Engineer: What surface does the binder cover on our target, UPF0178 protein KJ567_06725?

The target sequence is: MLHIFVDADACPVKQEVCRVASRYRLDVTLVANSWMRVPNERWLALEVVEGGFDAADDWIVKHVQPHDIVVTADIPLARRCLMEGARVIGPTGKPFTENNIGQAVATRDLLSELRGAGEITGGPPPLGRSDRSRFLRQLDEAIQSIRRTHPISAAERSLPADTEDGAGEG

The starting 78-residue minibinder is: HSKHLSPKQKKRKKKLRKQIRKLAKKIKKFLRKYAPEALGLGSSEKTLGQSPKQQKAITAQIEKFLRDLKKLRRKLAQ

The two are predicted to dock like this:
């Protein structure tokens, strides 16, 4: 079953994820390094991961399955999740792919060098309104795409060794 | 602070800082055109419509800028 994991520590689109997931009846796990208040919904979980650096990232990579969705701005985490067969979407609505992840890495490193040289100031740009709209569209498209190519069947959980001889003539 | 540097070292560092500023100008101009979201300018239709071949070329240029900037900064730190 399609699951959505969110790198929640700095995610500005948690409300957007929850809104879309509720509409599609998908389970969401928010993964964070510290406790945060989340709505009390059966489909929404908070996983607080204690430990050193990257503990939350390691948790996501360990639990993600092929064709799950991961929401993160963290490029190293995005790359690791892609290697596990997940779809990865940034908070700006950018889908990370094997074809574009190299550009994302190079750009981040270049910006870091510019900051170290004193040629730019400040951190990453704030999330804009168009970014939120693009994110909603891209998440919706990813869910629809996965459902079309990997439909979920309740029959997969049925392994009824218990009834084969008792009900076989019916 | 540079008060512990020789006059020759001060002149060398000043020249390297000028080279870095010139390169940074070129980088910012390139990013404004081909990757404006990196500078907080939001995605453009031009960025969204880039082909895989165009993405590879842009990545290669970014990687070259990164190498060149690192080289100058390394020289400045010496």
């Amino acid at each position: 079953m399609l699951h959505i994991f969110v790198d929640a520590d700095a995610c500005p689109v948690k409300q957007e994820v929850c809104r879309v997931a509720s509409r599609y009846r998908l389970d969401v796990t928010l993964v964070a390094n510290s406790w945060m208040r989340v709505p009390n919904e059966r489909w929404l979980a908070l996983e607080v991961v204690e430990g050193g650096f990257d503990a939350a990232d390691d948790w996501i990579v360990k639990h993600v399955q092929p064709h799950d969705i991961v929401v993160t701005a963290d490029i190293p985490l995005a790359r690791r999740c892609l290697m596990e067969g997940a779809r990865v979407i940034g908070p700006t609505g950018k889908p990370f792919t094997e074809n574009n992840i190299g550009q994302a890495v190079a750009t981040r490193d270049l910006l870091s060098e510019l900051r170290g040289a004193g040629e730019i100031t400040g951190g990453p740009p704030p999330l804009g309104r168009s970014d939120r709209s693009r994110f909603l569209r891209q998440l919706d498209e990813a869910i629809q795409s996965i459902r079309r190519t990997h439909p979920i069947s309740a029959a997969e959980r049925s392994l009824p060794a218990d009834t084969e001889d008792g009900a076989g003539e019916g | 602070h540079s008060k512990h540097l020789s006059p020759k070292q001060k002149k060398r560092k000043k020249k390297l800082r000028k080279q870095i500023r010139k390169l940074a100008k070129k980088i910012k101009k390139f990013l404004r055109k081909y990757a404006p979201e990196a500078l907080g300018l939001g995605s453009s239709e031009k960025t969204l419509g880039q082909s895989p071949k165009q993405q590879k070329a842009i990545t290669a240029q970014i990687e070259k800028f990164l190498r060149d900037l690192k080289k100058l900064r390394r020289k400045l730190a010496q």

Analyst: Its two helices lie against a helical stretch of the target, with hydrophobic L110 and L114 bordered by acidic D109, E113 and E119. All structures and binding outcomes here are computed, not measured.

Engineer: How would you classify the variant with binder replacements K28F and Q55I?

Analyst: Affinity-enhancing, by prediction. In the first helix, K28 makes a salt bridge and backbone hydrogen bond with target E119; F28 instead packs against target L114, E119 and I120. In the second, I55 rests on target N100 and Q103, which Q55 only grazes. Added nonpolar contact probably helps, and this becomes the parent.

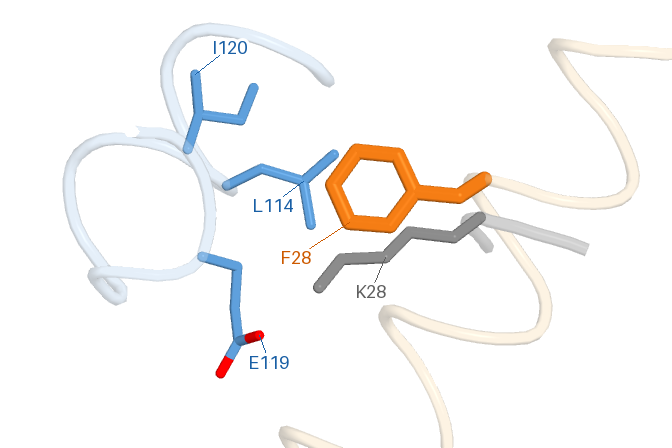
K28F beside target L114, E119 and I120, with the old side chain gray, the new orange and the target blue. In every panel, a dashed line is a polar contact in that particular model; some don't hold up in repeat predictions, and the text doesn't count them.

Engineer: Does a variant with L39E and S44P, in the binder's loop, bind less well than the parent?

Analyst: No, it is predicted to bind better. L39 hardly reaches the target, whereas E39 packs on its L111 and pairs with its R115. P44 trades serine's hydrogen bond to target R134 for packing on K94 and R134, and binder S43, E45 and T47 gain polar contacts there. Proline may steady the loop. Both carry forward.

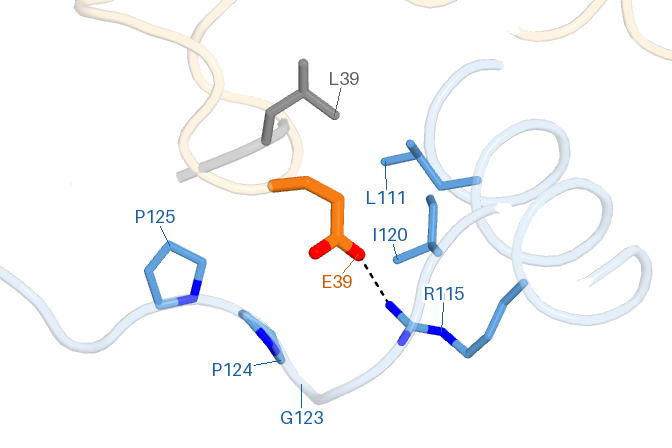
L39E near target L111 and R115.

Engineer: Is I55Q with K70R worse at binding?

Analyst: Yes, worse in the prediction. Q55 hydrogen-bonds to the target's N100 backbone but loses isoleucine's packing on Q103. In the second helix, R70 adds a salt bridge to the existing contact with target E113. These polar gains apparently fall short, so the parent stays.

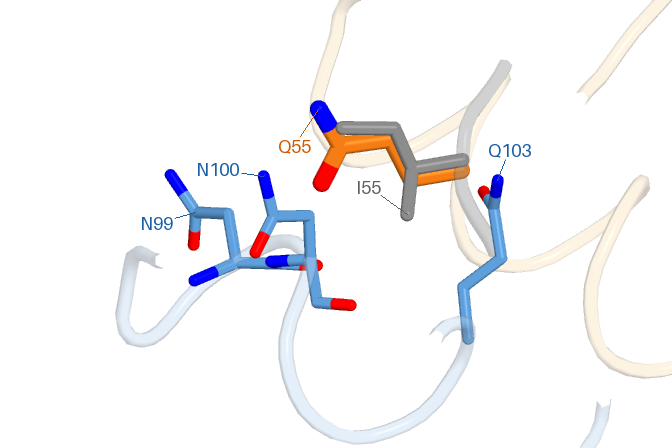
I55Q near target N99, N100 and Q103.

Engineer: Where do A24L and P44R fall?

Analyst: Together they are predicted to reduce affinity. L24, in the first helix, touches target E119 just as alanine does. R44 gives up proline's packing on target K94 and R134, perhaps repelled by their positive charges.

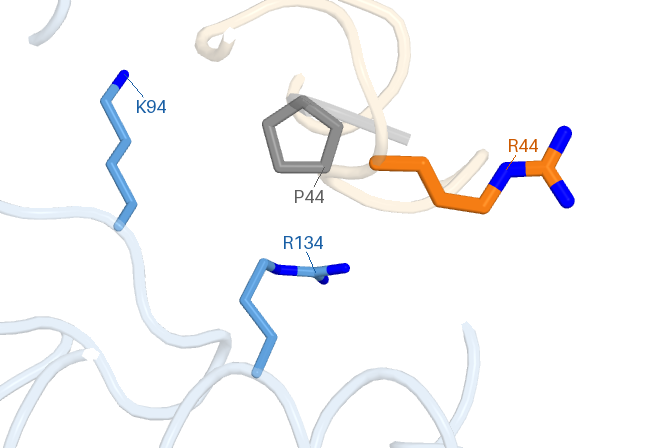
P44R near target K94 and R134.

Engineer: Does reverting with E39L and I55Q weaken binding?

Analyst: Yes, in the model. L39 cannot form the salt bridge to target R115, and Q55 only brushes the target patch from N99 to Q103 that isoleucine covers. Either loss could matter.

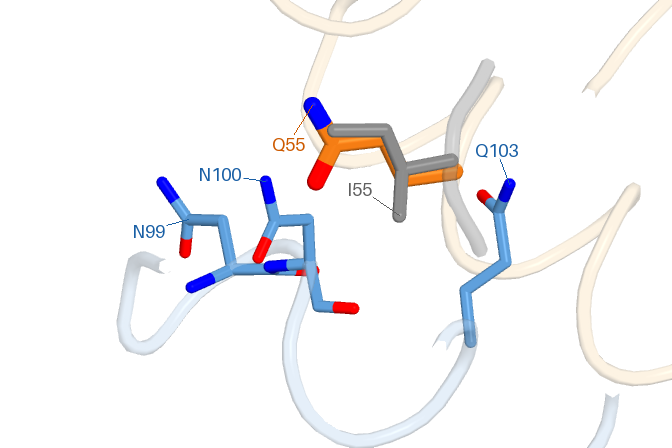
I55Q against target N99, N100 and Q103.

Engineer: Is the A24R and G40W variant worse than the parent?

Analyst: Yes, it is predicted to be worse. R24 adds a salt bridge and hydrogen bond with target E119, and W40, replacing a nearly detached loop glycine, reaches target L111, I120 and P124. But binder F28 loses E119 and binder E39 loses L111, suggesting the larger residues displace their neighbors.

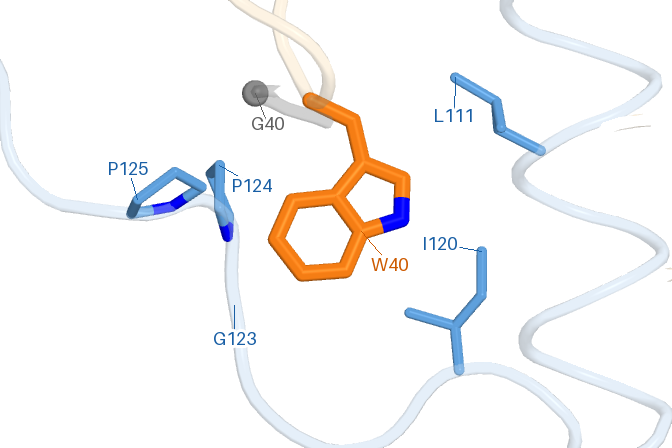
G40W near target L111, I120 and P124.

Engineer: How do you classify I20F with E45R?

Analyst: As lowering predicted affinity. F20, in the first helix, settles on target A117 and E119, which isoleucine scarcely meets. In the loop, E45 bridges to target R134 and R137, while R45 holds no stable contact, plausibly through charge repulsion.

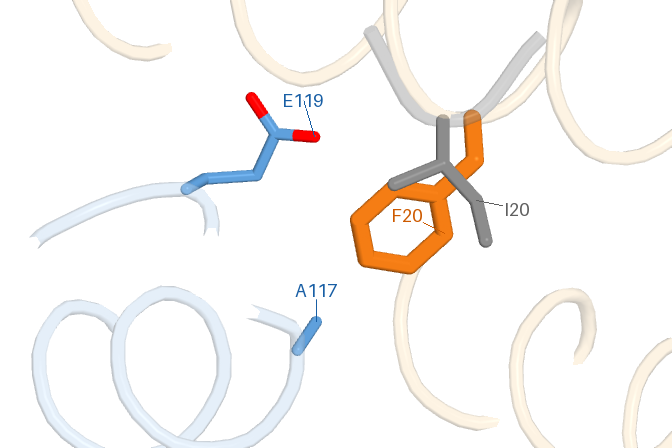
I20F beside target A117 and E119.

Engineer: Do L48M and I62T make it bind less well?

Analyst: No, predicted binding improves. In the loop, L48 touches target K94; the longer, flexible M48 also reaches R134 and Q138. In the second helix, T62 keeps target A106 and L110 but drops T107. Methionine's reach may explain the gain, though it isn't tested alone. This is the new parent.

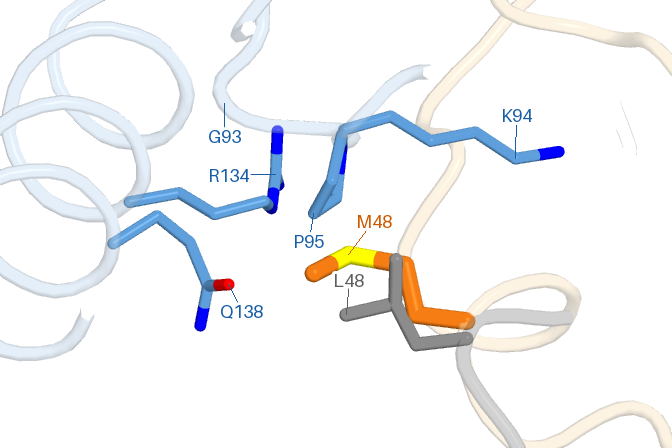
L48M among target K94, R134 and Q138.

Engineer: Is the L31I and Y34M variant worse?

Analyst: Yes, far worse by prediction. Both sit in the first helix. I31 largely loses leucine's packing on target L111, and M34 lacks the hydrogen bond from Y34's backbone to target Q103. Since methionine has the same backbone atoms, the helix may have shifted.

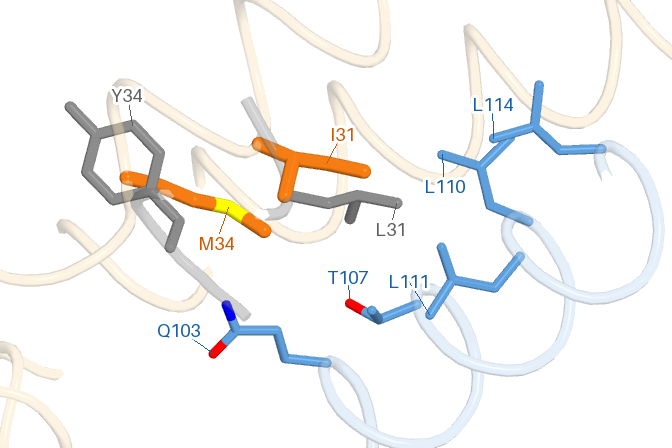
L31I and Y34M near target Q103 and L111.

Engineer: What class do I20M and R21Y belong in?

Analyst: About neutral, as modelled. M20 gains packing on target A117, while Y21, like arginine, only skims target E119. This part of the first helix seems peripheral, and the parent is kept.

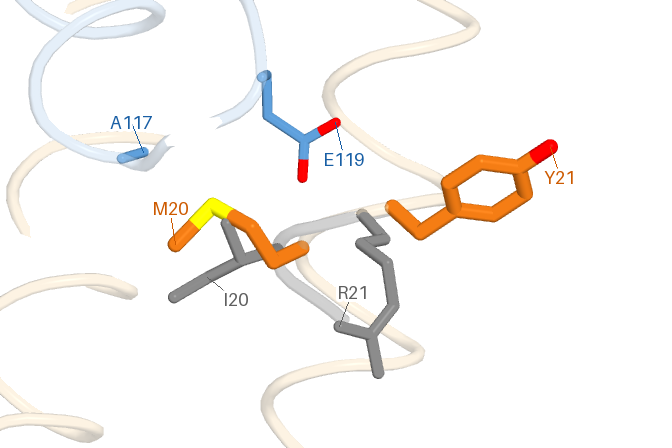
I20M and R21Y near target A117 and E119.

Engineer: Does F28R with P44D bind less well?

Analyst: Yes, much less well in the prediction. R28 forms a salt bridge with target E119 but abandons phenylalanine's packing on L114 and I120. D44 pairs with target R134 but leaves T92 and K94, and binder S43 and E45 lose their bonds to R134. New charge pairs seem a poor exchange for that fit.

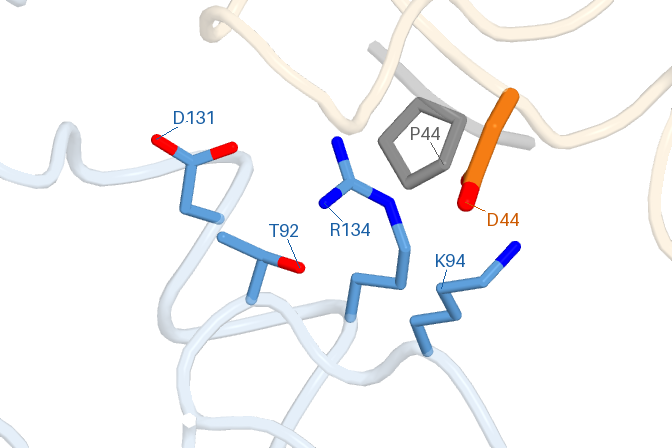
P44D near target T92, K94 and R134.

Engineer: Are E37S and R73L worse together?

Analyst: Yes, the model has them worse. In the loop, S37 loses glutamate's packing on target T92 and salt bridge to K94. In the second helix, L73 keeps only target A117, lacking arginine's salt bridge to E113 and hydrogen bond to the G116 backbone.

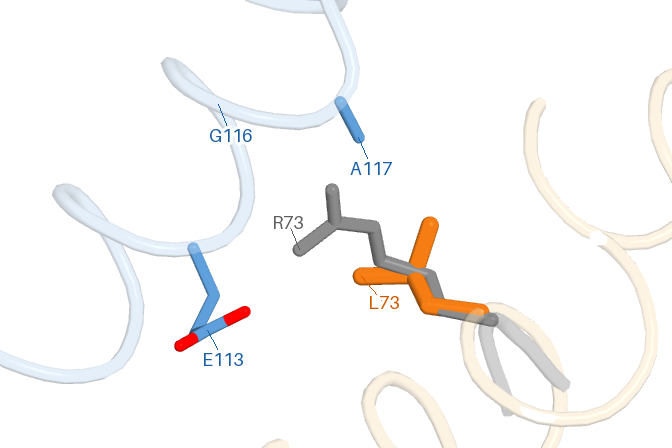
R73L near target E113, G116 and A117.

Engineer: How would you class F28I with P44W?

Analyst: Affinity-reducing, the model says. W44 spreads further than proline, hydrogen-bonding to target T92 and adding G93, P95 and Q138. However, the smaller I28 retains only target I120, and binder E39 loses its bridge to target R115. Those losses may outweigh tryptophan's gains.

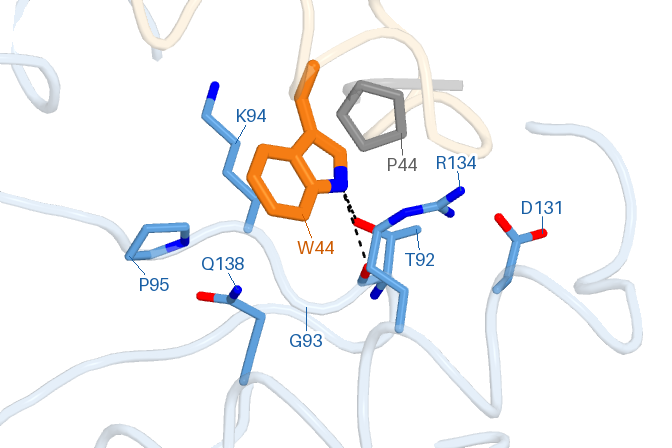
P44W among target T92, K94, P95, R134 and Q138.

Engineer: Does the E37K and L69F variant bind less well?

Analyst: Yes, predicted binding drops sharply. K37 leaves target T92 and K94 to pair with D131. F69, in the second helix, adds target A117 to leucine's E113 and L114. Other loop contacts also break, so the charge reversal is the likelier cause.

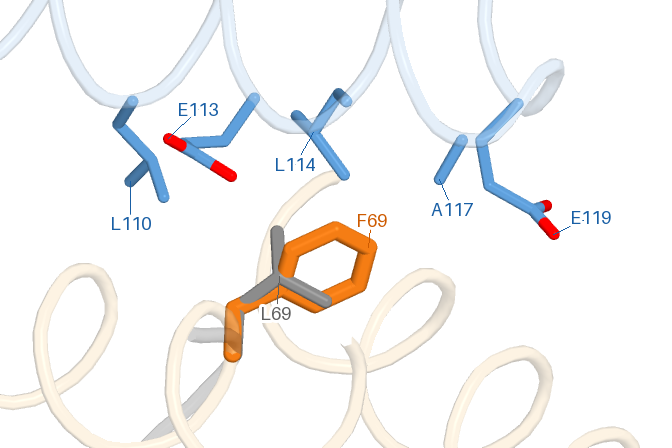
L69F near target E113, L114 and A117.

Engineer: Is E37Q with E45Q worse?

Analyst: Yes, far worse as computed. Q37 makes only faint contact with target T92 and K94, and Q45 releases target R134 and R137. Glutamine keeps glutamate's size without its charge, so negative charge appears important at one or both positions.

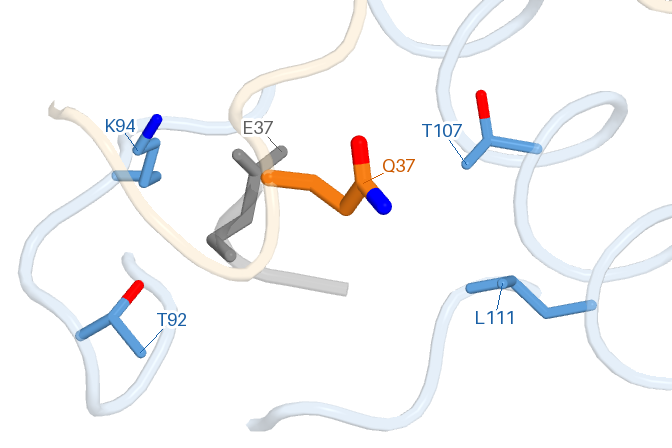
E37Q near target T92 and K94.

Engineer: How do S43A and P44K classify?

Analyst: As strongly reducing predicted affinity. In the loop, A43 lacks the hydroxyl for serine's hydrogen bond to target R134. K44 keeps none of proline's contacts with target T92, K94 and R134, again suggesting repulsion.

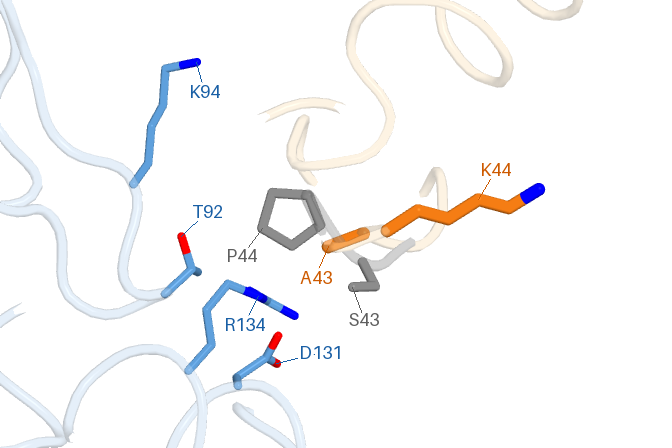
S43A and P44K near target T92, K94 and R134.

Engineer: Does A35N with R73Q bind less well?

Analyst: Yes, according to the prediction. In the loop, N35 hydrogen-bonds to target T107, which alanine barely meets. But Q73, like leucine, keeps only target A117, probably lacking the charge and reach for E113 and G116.

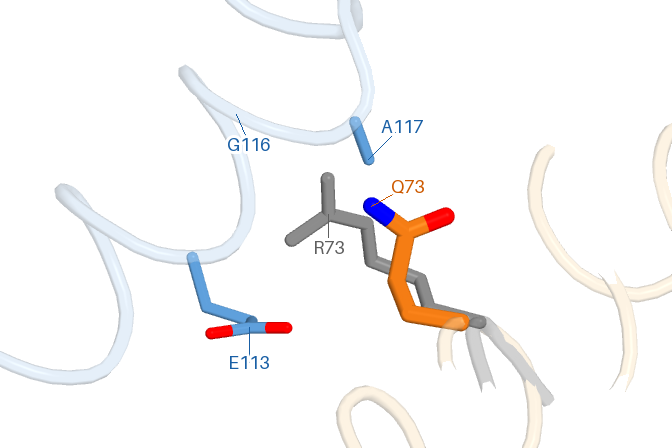
R73Q near target E113, G116 and A117.

Engineer: Which design comes out best overall?

Analyst: The one carrying K28F, L39E, S44P, L48M, Q55I and I62T. It is predicted to bind far better than the start, with a confidently modelled interface.

Its sequence is: HSKHLSPKQKKRKKKLRKQIRKLAKKIFKFLRKYAPEAEGLGSPEKTMGQSPKQIKAITAQTEKFLRDLKKLRRKLAQ

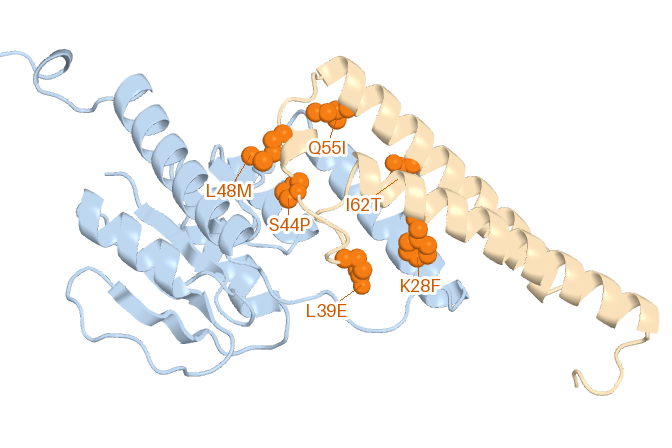
The final complex, with the target pale blue, the binder pale orange and changed side chains as orange spheres.

Engineer: What does this target want from a binder?

Analyst: Replacements come in pairs, so individual credit is uncertain, but the predictions favor nonpolar helix faces and an acidic loop. Binder I27, F28, L31, F65, L66 and L69 cover the target's L110, L111 and L114, with an aromatic ring favored at 28. Binder I55 packs by target N100, Y34 meets Q103, and R73 supplies a long, positive side chain for E113.

In the loop, they favor glutamates at 37, 39 and 45, facing the target's K94, R115, and R134 with R137, supported by binder S43, P44, T47 and M48. They disfavor positive charge at 37, 44 or 45, neutralizing the glutamates, and adding bulk or salt bridges at the cost of existing packing.